The starting design was an 83-residue minibinder of three helices, modelled with its first helix lying against the target, a phage XkdN-like protein from Eubacteriales.

Target sequence: MGNLGAYLRPVPAGKTKEFYLENFKDEKGEKIPFVVKAITPKENDGIVKRNTVKGVFNNATYINEMIVTCMETPNLKDAELCSFYGVMDPTEVPGLMFTIGEKNLVMDAVSEINDVKMASELKNAAKNF

Starting binder sequence: SNDEEEFTQKFIQLPFLIEMAKNRVIELRKAGKEVSDETFKIIKQGEALANKVGGKDVPGMTDKDKSKEIDKMVIPLIKLLAQ

Backbone model:
């Protein structure tokens, strides 16, 4: 028996994670920050539905939209950024902006900030490699 | 409901692990390394589960059932990535 009031909390809009990629540096050679934010279950449900076409869930397009939605810095929906990569659809940016290894680091950060429970066992194993 | 919220949050794990595993395979092949048949089987099983439970109702499966299937699939995907 839950107390309804205990479930009435604001969306945790302040939850973010900062990380860095080796190939993204300013003019002084210092790595620039990437910042990702958590999404709500409602936002995730919307992304799942948009990436399910004729009953077929598309894993890859879902991940690209998750990256775009969660990326606070830089804003991957920015018109100048999208124009630089030659696309109109921001979900095409992650595949153009990031190498495969960089995209894995981005995905790791996004999964972590959204409390994806794979992290402790995988992180411990990764430290040994 | 609590079961719906739990499933939604757990489901996020699955596409991430699958795509990271796919990227790992690409990197191994670029390095000239062999990738086991078991690795491809695990990835295909993960994709099948994501397609089965992603964005749709499954007759005879509750959200708790879906979460349980995700928990089973996550273990081999994590082990694959930890190697």
């Amino acid at each position: 028996m839950g107390n309804l009031g205990a479930y009435l909390r604001p969306v945790p809009a302040g939850k973010t994670k900062e990380f860095y990629l080796e190939n993204f540096k300013d003019e002084k050679g210092e790595k620039i920050p990437f910042v990702v934010k958590a999404i709500t279950p409602k936002e995730n449900d919307g992304i799942v539905k948009r990436n399910t076409v004729k009953g077929v869930f598309n894993n890859a397009t879902y991940i690209n939209e998750m990256i775009v939605t969660c990326m606070e810095t830089p804003n991957l929906k920015d018109a100048e950024l999208c124009s630089f990569y030659g696309v109109m659809d921001p979900t095409e940016v992650p595949g153009l902006m990031f190498t495969i290894g960089e995209k894995n680091l981005v995905m790791d950060a996004v999964s972590e900030i959204n409390d994806v429970k794979m992290a402790s066992e995988l992180k411990n194993a990764a430290k040994n490699f | 409901s609590n079961d719906e919220e739990e499933f939604t949050q757990k489901f996020i794990q699955l596409p991430f692990l699958i795509e990271m595993a796919k990227n790992r395979v690409i990197e191994l092949r670029k390095a000239g390394k062999e990738v086991s048949d078991e690795t491809f089987k695990i990835i295909k099983q993960g994709e099948a589960l994501a397609n089965k439970v992603g964005g749709k109702d499954v007759p005879g499966m509750t959200d708790k059932d879906k979460s349980k299937e995700i928990d089973k699939m996550v273990i081999p995907l994590i082990k694959l990535l930890a190697q």

On helix 1, the binder's F16 rested against a hydrophobic patch formed by the target's I63, M66, M107 and V110, while binder residues F11 and P15 met target F57. The binder's E19 and N23 made hydrogen bonds to target N59 and N104, respectively. Helix 2 also touched the target's F57, and helix 3 reached its L122. All structures and changes in binding described here were computed, and none was measured.

Each round made one replacement in the best design so far, called the reference. Round 1 made I78V in helix 3, where the isoleucine lay against target L122. The variant was predicted to bind about as tightly as the starting design, which remained the reference. Valine still reached L122, suggesting that isoleucine's extra carbon contributed little.

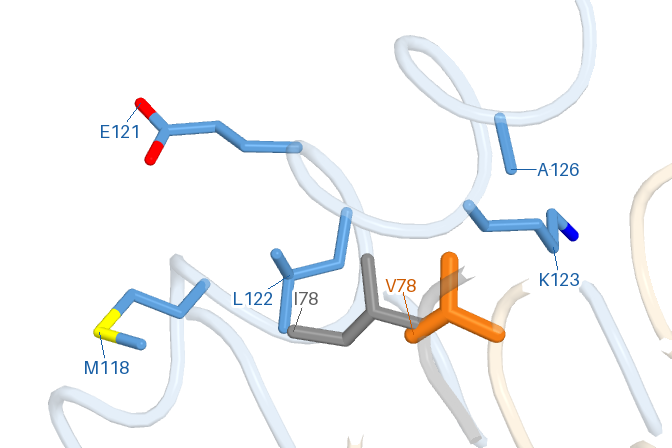
I78V, with the old side chain in gray, the new one in orange and target residues, including M118, L122 and K123, in blue. In every panel, a dashed line is a polar contact in that particular model; the description keeps to bonds found in a majority of the models.

Round 2 made R24Y in helix 1, where the arginine only grazed target N104. With tyrosine swapped in, predicted binding ended up much like that of the reference, and R24 was retained. The ring found no lasting partner, so this position probably lay too far out to matter much.

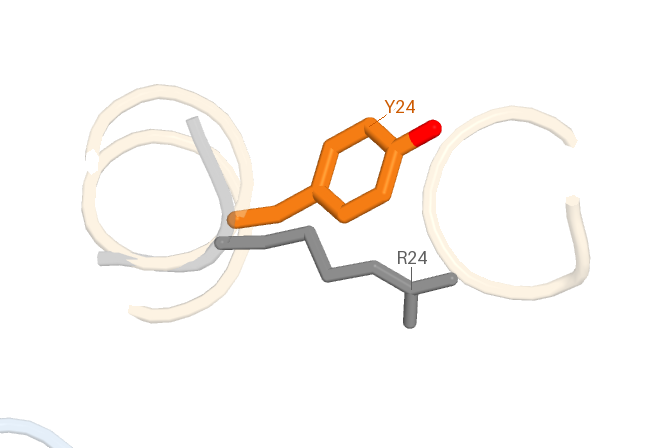
R24Y, with no target residue near enough to be drawn.

Round 3 made M20K in helix 1, where the methionine rested against target N104, M107 and M118. Grafting it onto the reference improved the predicted grip, and the variant became the new reference. Lysine traded those contacts for a salt bridge with target D108. The likely benefit was a positive charge placed beside a carboxylate that methionine could not pair with.

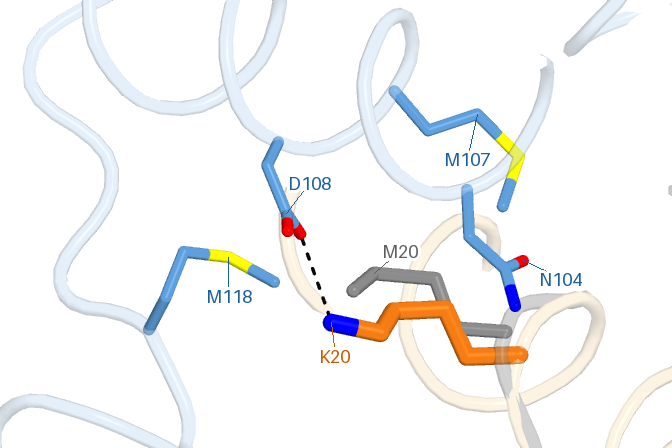
M20K among target N104, M107, D108 and M118.

Round 4 made A82E near the end of helix 3, where the alanine had no consistent contact with the target. Introducing glutamate left predicted binding steady, and it was not kept. It made no lasting contact either, and its charge presumably stayed in solvent.

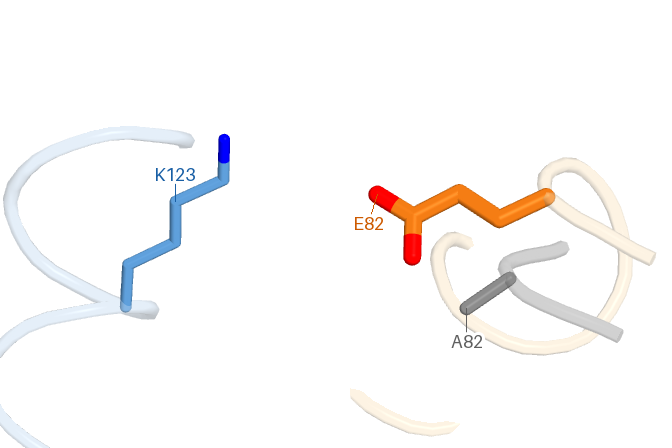
A82E near target K123.

Round 5 made E19D in helix 1, shortening a side chain that hydrogen-bonded to target N59 and touched A60, I63 and M107. The variant was predicted to bind about as tightly as the reference, so E19 stayed. Aspartate kept only the I63 contact, and binder N23 lost its bond to target N104. New contacts elsewhere, such as binder F11 with target Y62, may have compensated.

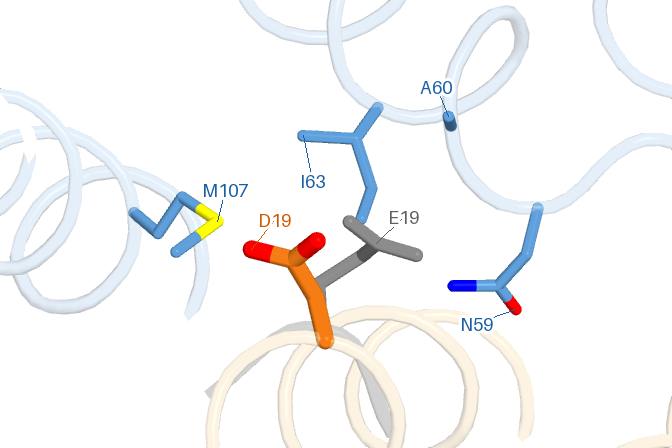
E19D beside target N59, A60, I63 and M107.

Round 6 made L81Q in helix 3, at a leucine that did not engage the target. After the swap, computed binding was about the same, and the reference stood. Glutamine also stayed clear of the target. Contacts shifted along helix 1, where binder Q13 gained a hydrogen bond to the backbone of target S111, but with no evident net benefit.

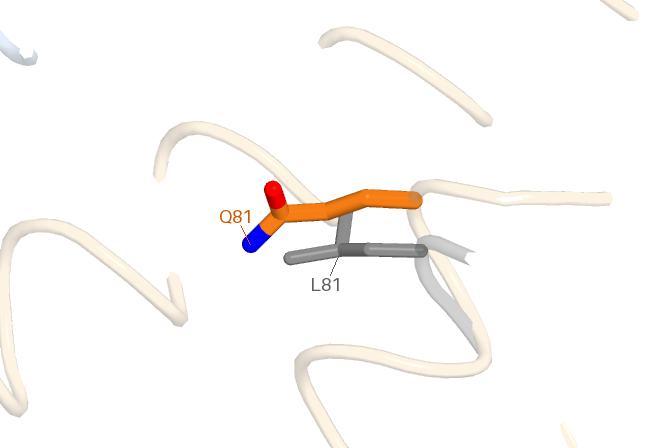
L81Q, with no target residue close enough to appear.

Round 7 made E27Q in helix 1, where the glutamate leaned on target I100. The replacement left the predicted grip essentially unchanged and was set aside. The similarly shaped glutamine leaned on I100 too, suggesting that this contact did not depend on charge.

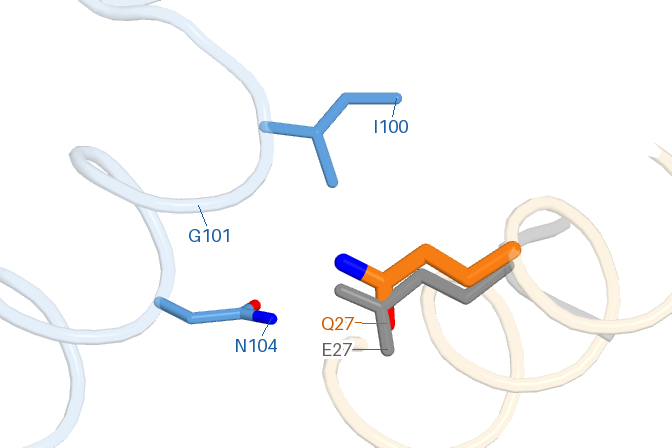
E27Q near target I100, G101 and N104.

Round 8 made K20V, replacing the lysine that paired with target D108. Introducing valine gave looser predicted binding, so K20 stayed. Valine merely brushed target N104, M107, M118 and A119. It could not form the salt bridge, and it was probably too short to recover the packing that methionine had offered.

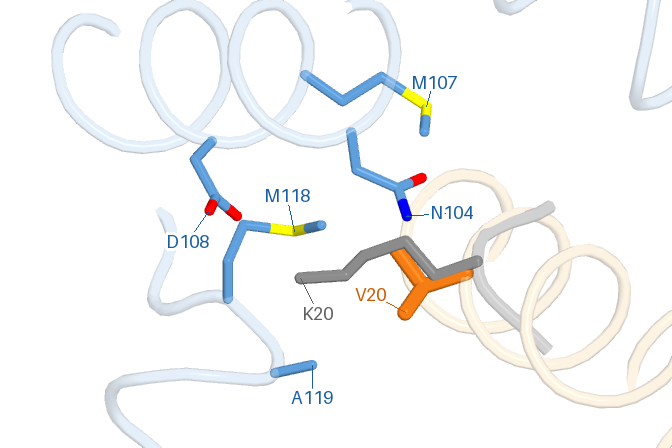
K20V among target N104, M107, D108, M118 and A119.

Round 9 made A82L, returning to the helix 3 alanine that lacked a steady partner. The variant was predicted to bind about as well as the reference and was not adopted. Leucine skimmed target L122, A125 and F129, apparently too lightly to bury much hydrophobic surface.

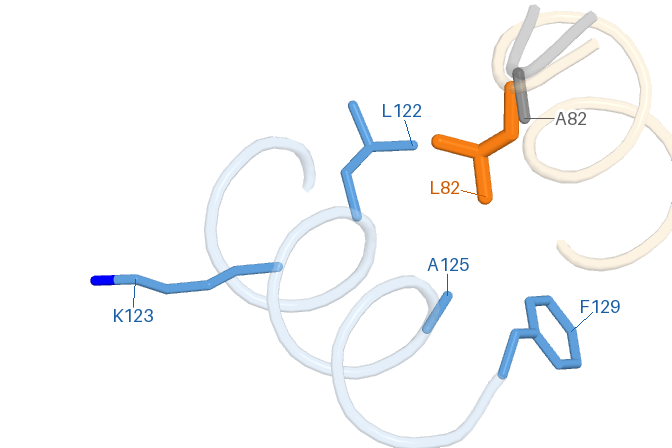
A82L near target L122, K123, A125 and F129.

Round 10 made K20Y, again at the lysine that formed a salt bridge with target D108. With tyrosine in place, the binder ended up level with the reference in predicted binding, and lysine was retained. Tyrosine lay against target N104, M107 and M118 and hydrogen-bonded to both the side chain and backbone of D108, although binder E19 lost its bond to target N59. Lysine and tyrosine both engaged D108, whereas methionine and valine did not, which suggested that the position rewarded a long side chain with a polar tip, charged or not.

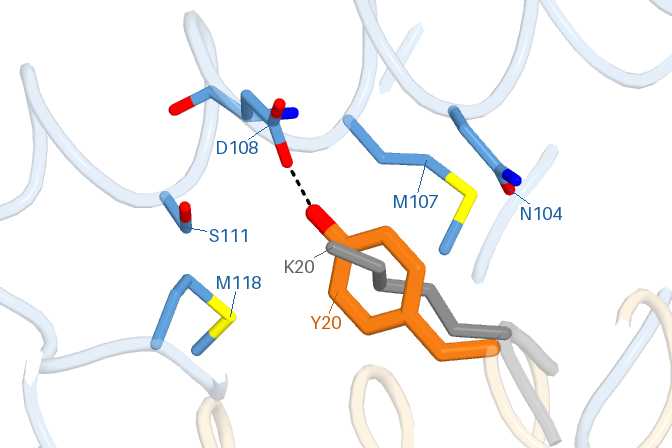
K20Y among target N104, M107, D108, S111 and M118.

Round 11 made T8S early in helix 1, where the threonine touched target P41. Adding it to the reference strengthened the predicted grip, and it was carried forward with M20K. Serine still touched P41 and made hydrogen bonds to the P41 backbone and to target N44 and D45. Binder E5 and Q9 also settled against P41. Removing threonine's methyl group may have let the helix sit closer and the hydroxyl turn toward polar partners.

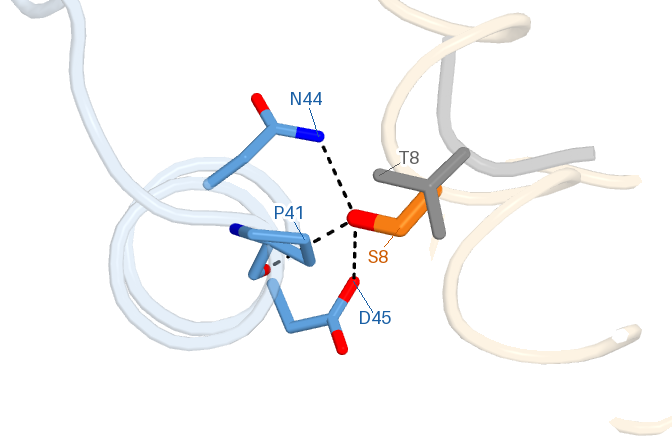
T8S beside target P41, N44 and D45.

Round 12 made G55Q in the loop after helix 2, where the binder's glycine lightly touched target V48 and T52. Introducing glutamine loosened predicted binding, and glycine was kept. Glutamine only grazed the target's own G55, whose backbone lost its hydrogen bond from binder K56, and binder Q9 lost contacts too. Glycine allows backbone shapes that other residues adopt poorly, so the loop may have needed that freedom.

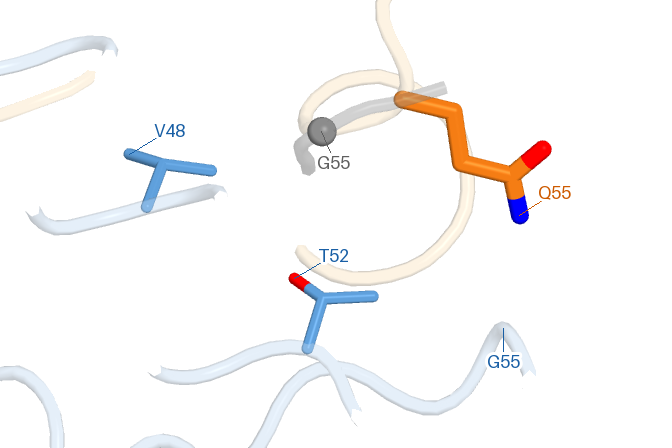
The binder's G55Q near target V48, T52 and G55.

Round 13 made S8H, at the serine that hydrogen-bonded to target P41, N44 and D45. This variant was predicted to bind less tightly than the reference and was dropped. Histidine still touched P41 and bonded to D45, but the other hydrogen bonds disappeared, and binder E5 and Q9 came away from P41. Since serine outperformed both threonine and histidine, the site seemed to have little room for bulk.

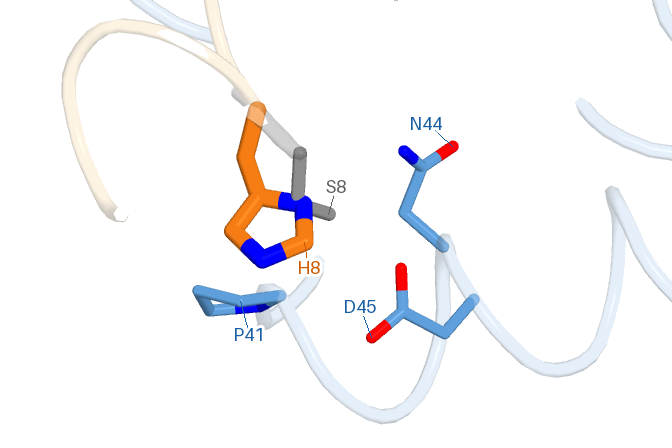
S8H beside target P41, N44 and D45.

Round 14 made D71E in helix 3, where the aspartate just reached target M118 and L122. The swap yielded a binder with much the same predicted affinity, so D71 remained. The longer side chain brought its negative charge near target E121. Any repulsion may have been weak, or offset by a new hydrogen bond from binder Q9 to the backbone of target N114.

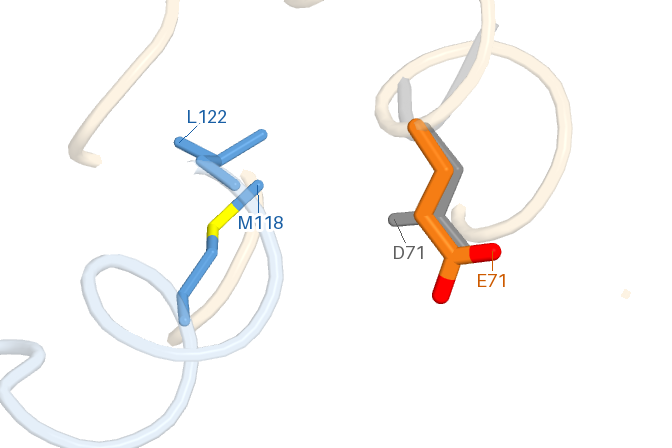
D71E near target M118 and L122.

Round 15 made Q9R in helix 1, where the glutamine lay against target P41 and V116. Placing arginine there left the modelled grip about the same, and the reference was unchanged. Arginine kept only the P41 contact and formed no salt bridge, so this position's contact with V116 appeared dispensable.

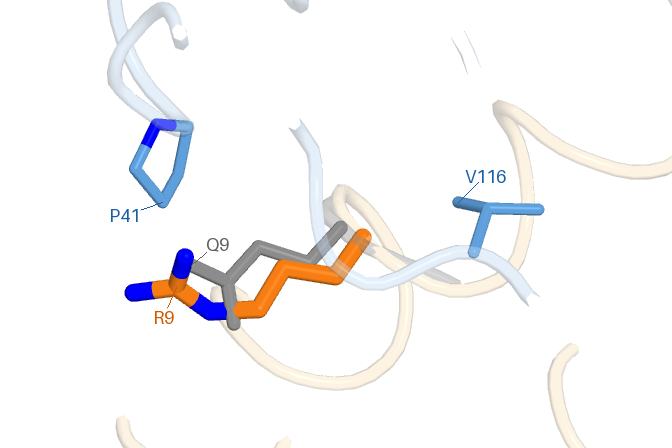
Q9R near target P41 and V116.

Round 16 made P15A in the middle of helix 1. The proline touched target F57, Y62 and I63, and its backbone hydrogen-bonded to target N59. Introducing alanine gave tighter predicted binding, and this design became the reference. Alanine kept only the N59 bond and the Y62 contact, but binder E4, F11 and I12 gained contacts with target P41, Y62 and V116, respectively. Binder E4 also no longer sat near the like charge of target D45, although binder S8 lost its hydrogen bonds to P41 and D45. Proline lacks the amide hydrogen needed for regular helical bonding, so a small, helix-favoring residue probably let the whole segment seat better.

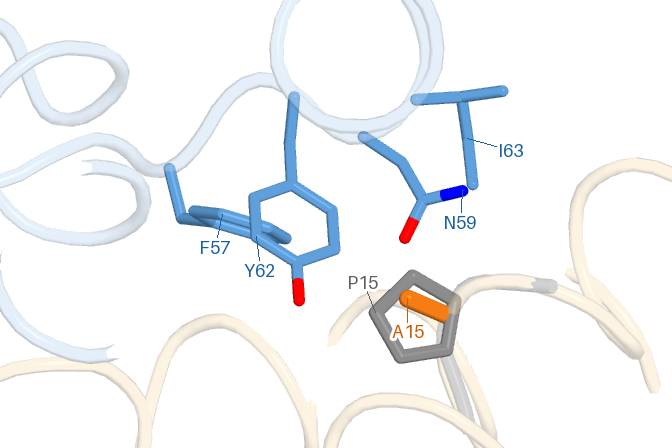
P15A among target F57, N59, Y62 and I63.

Round 17 made A15I, at the alanine that touched target Y62 and bonded through its backbone to N59. The variant was predicted to bind less tightly than the reference, so alanine stayed. Isoleucine contacted target F57, N59, Y62 and I63, but the backbone bond was lost, binder I18 left N59, and binder N51 no longer rested against F57. The branched side chain probably propped the surfaces apart. Like proline, it touched more of the target than alanine did and yet fared worse.

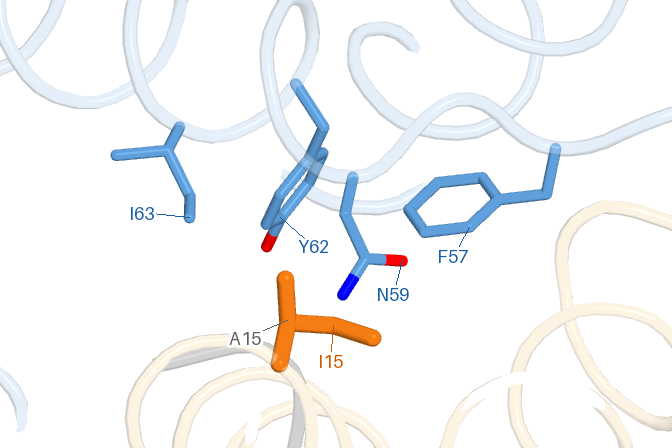
A15I among target F57, N59, Y62 and I63.

The best design overall was that of round 16, carrying T8S, P15A and M20K. It was predicted to bind far better than the starting design, and its interface was modelled with confidence.

Final binder sequence: SNDEEEFSQKFIQLAFLIEKAKNRVIELRKAGKEVSDETFKIIKQGEALANKVGGKDVPGMTDKDKSKEIDKMVIPLIKLLAQ

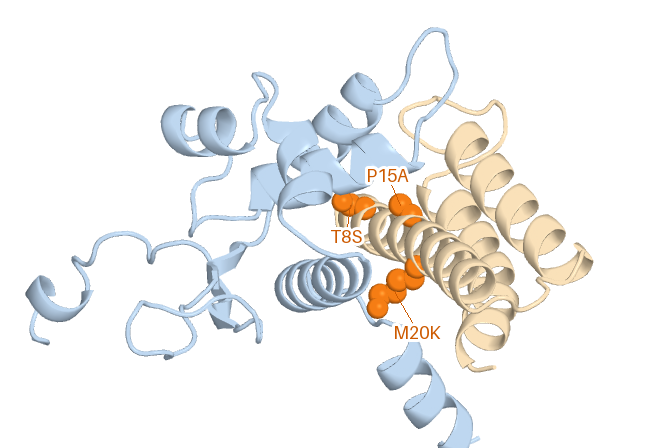
The final complex, with the target in pale blue, the binder in pale orange and the side chains changed by T8S, P15A and M20K as orange spheres.

For this target, the predictions favored an interface carried by binder helix 1. Its hydrophobic center placed F11 against target V48, F57 and Y62, I12 against target M66 and V116, and F16 in the patch around target I63 and M107, though these binder residues were never varied. Around that center, the preferred side chains were a small polar serine at position 8, facing target P41 and N44; a compact alanine at position 15, beside target N59 and Y62; and a long residue at position 20, lysine or tyrosine, able to bond with target D108.

The predictions argued against threonine or histidine at binder position 8, proline or isoleucine at 15, purely nonpolar side chains at 20, and glutamine in place of the loop glycine at 55. The replacements tried at 9, 19, 24 and 27 and along helix 3 made little difference. What the models appeared to favor was a closely seated first helix with its polar groups matched to partners on the target.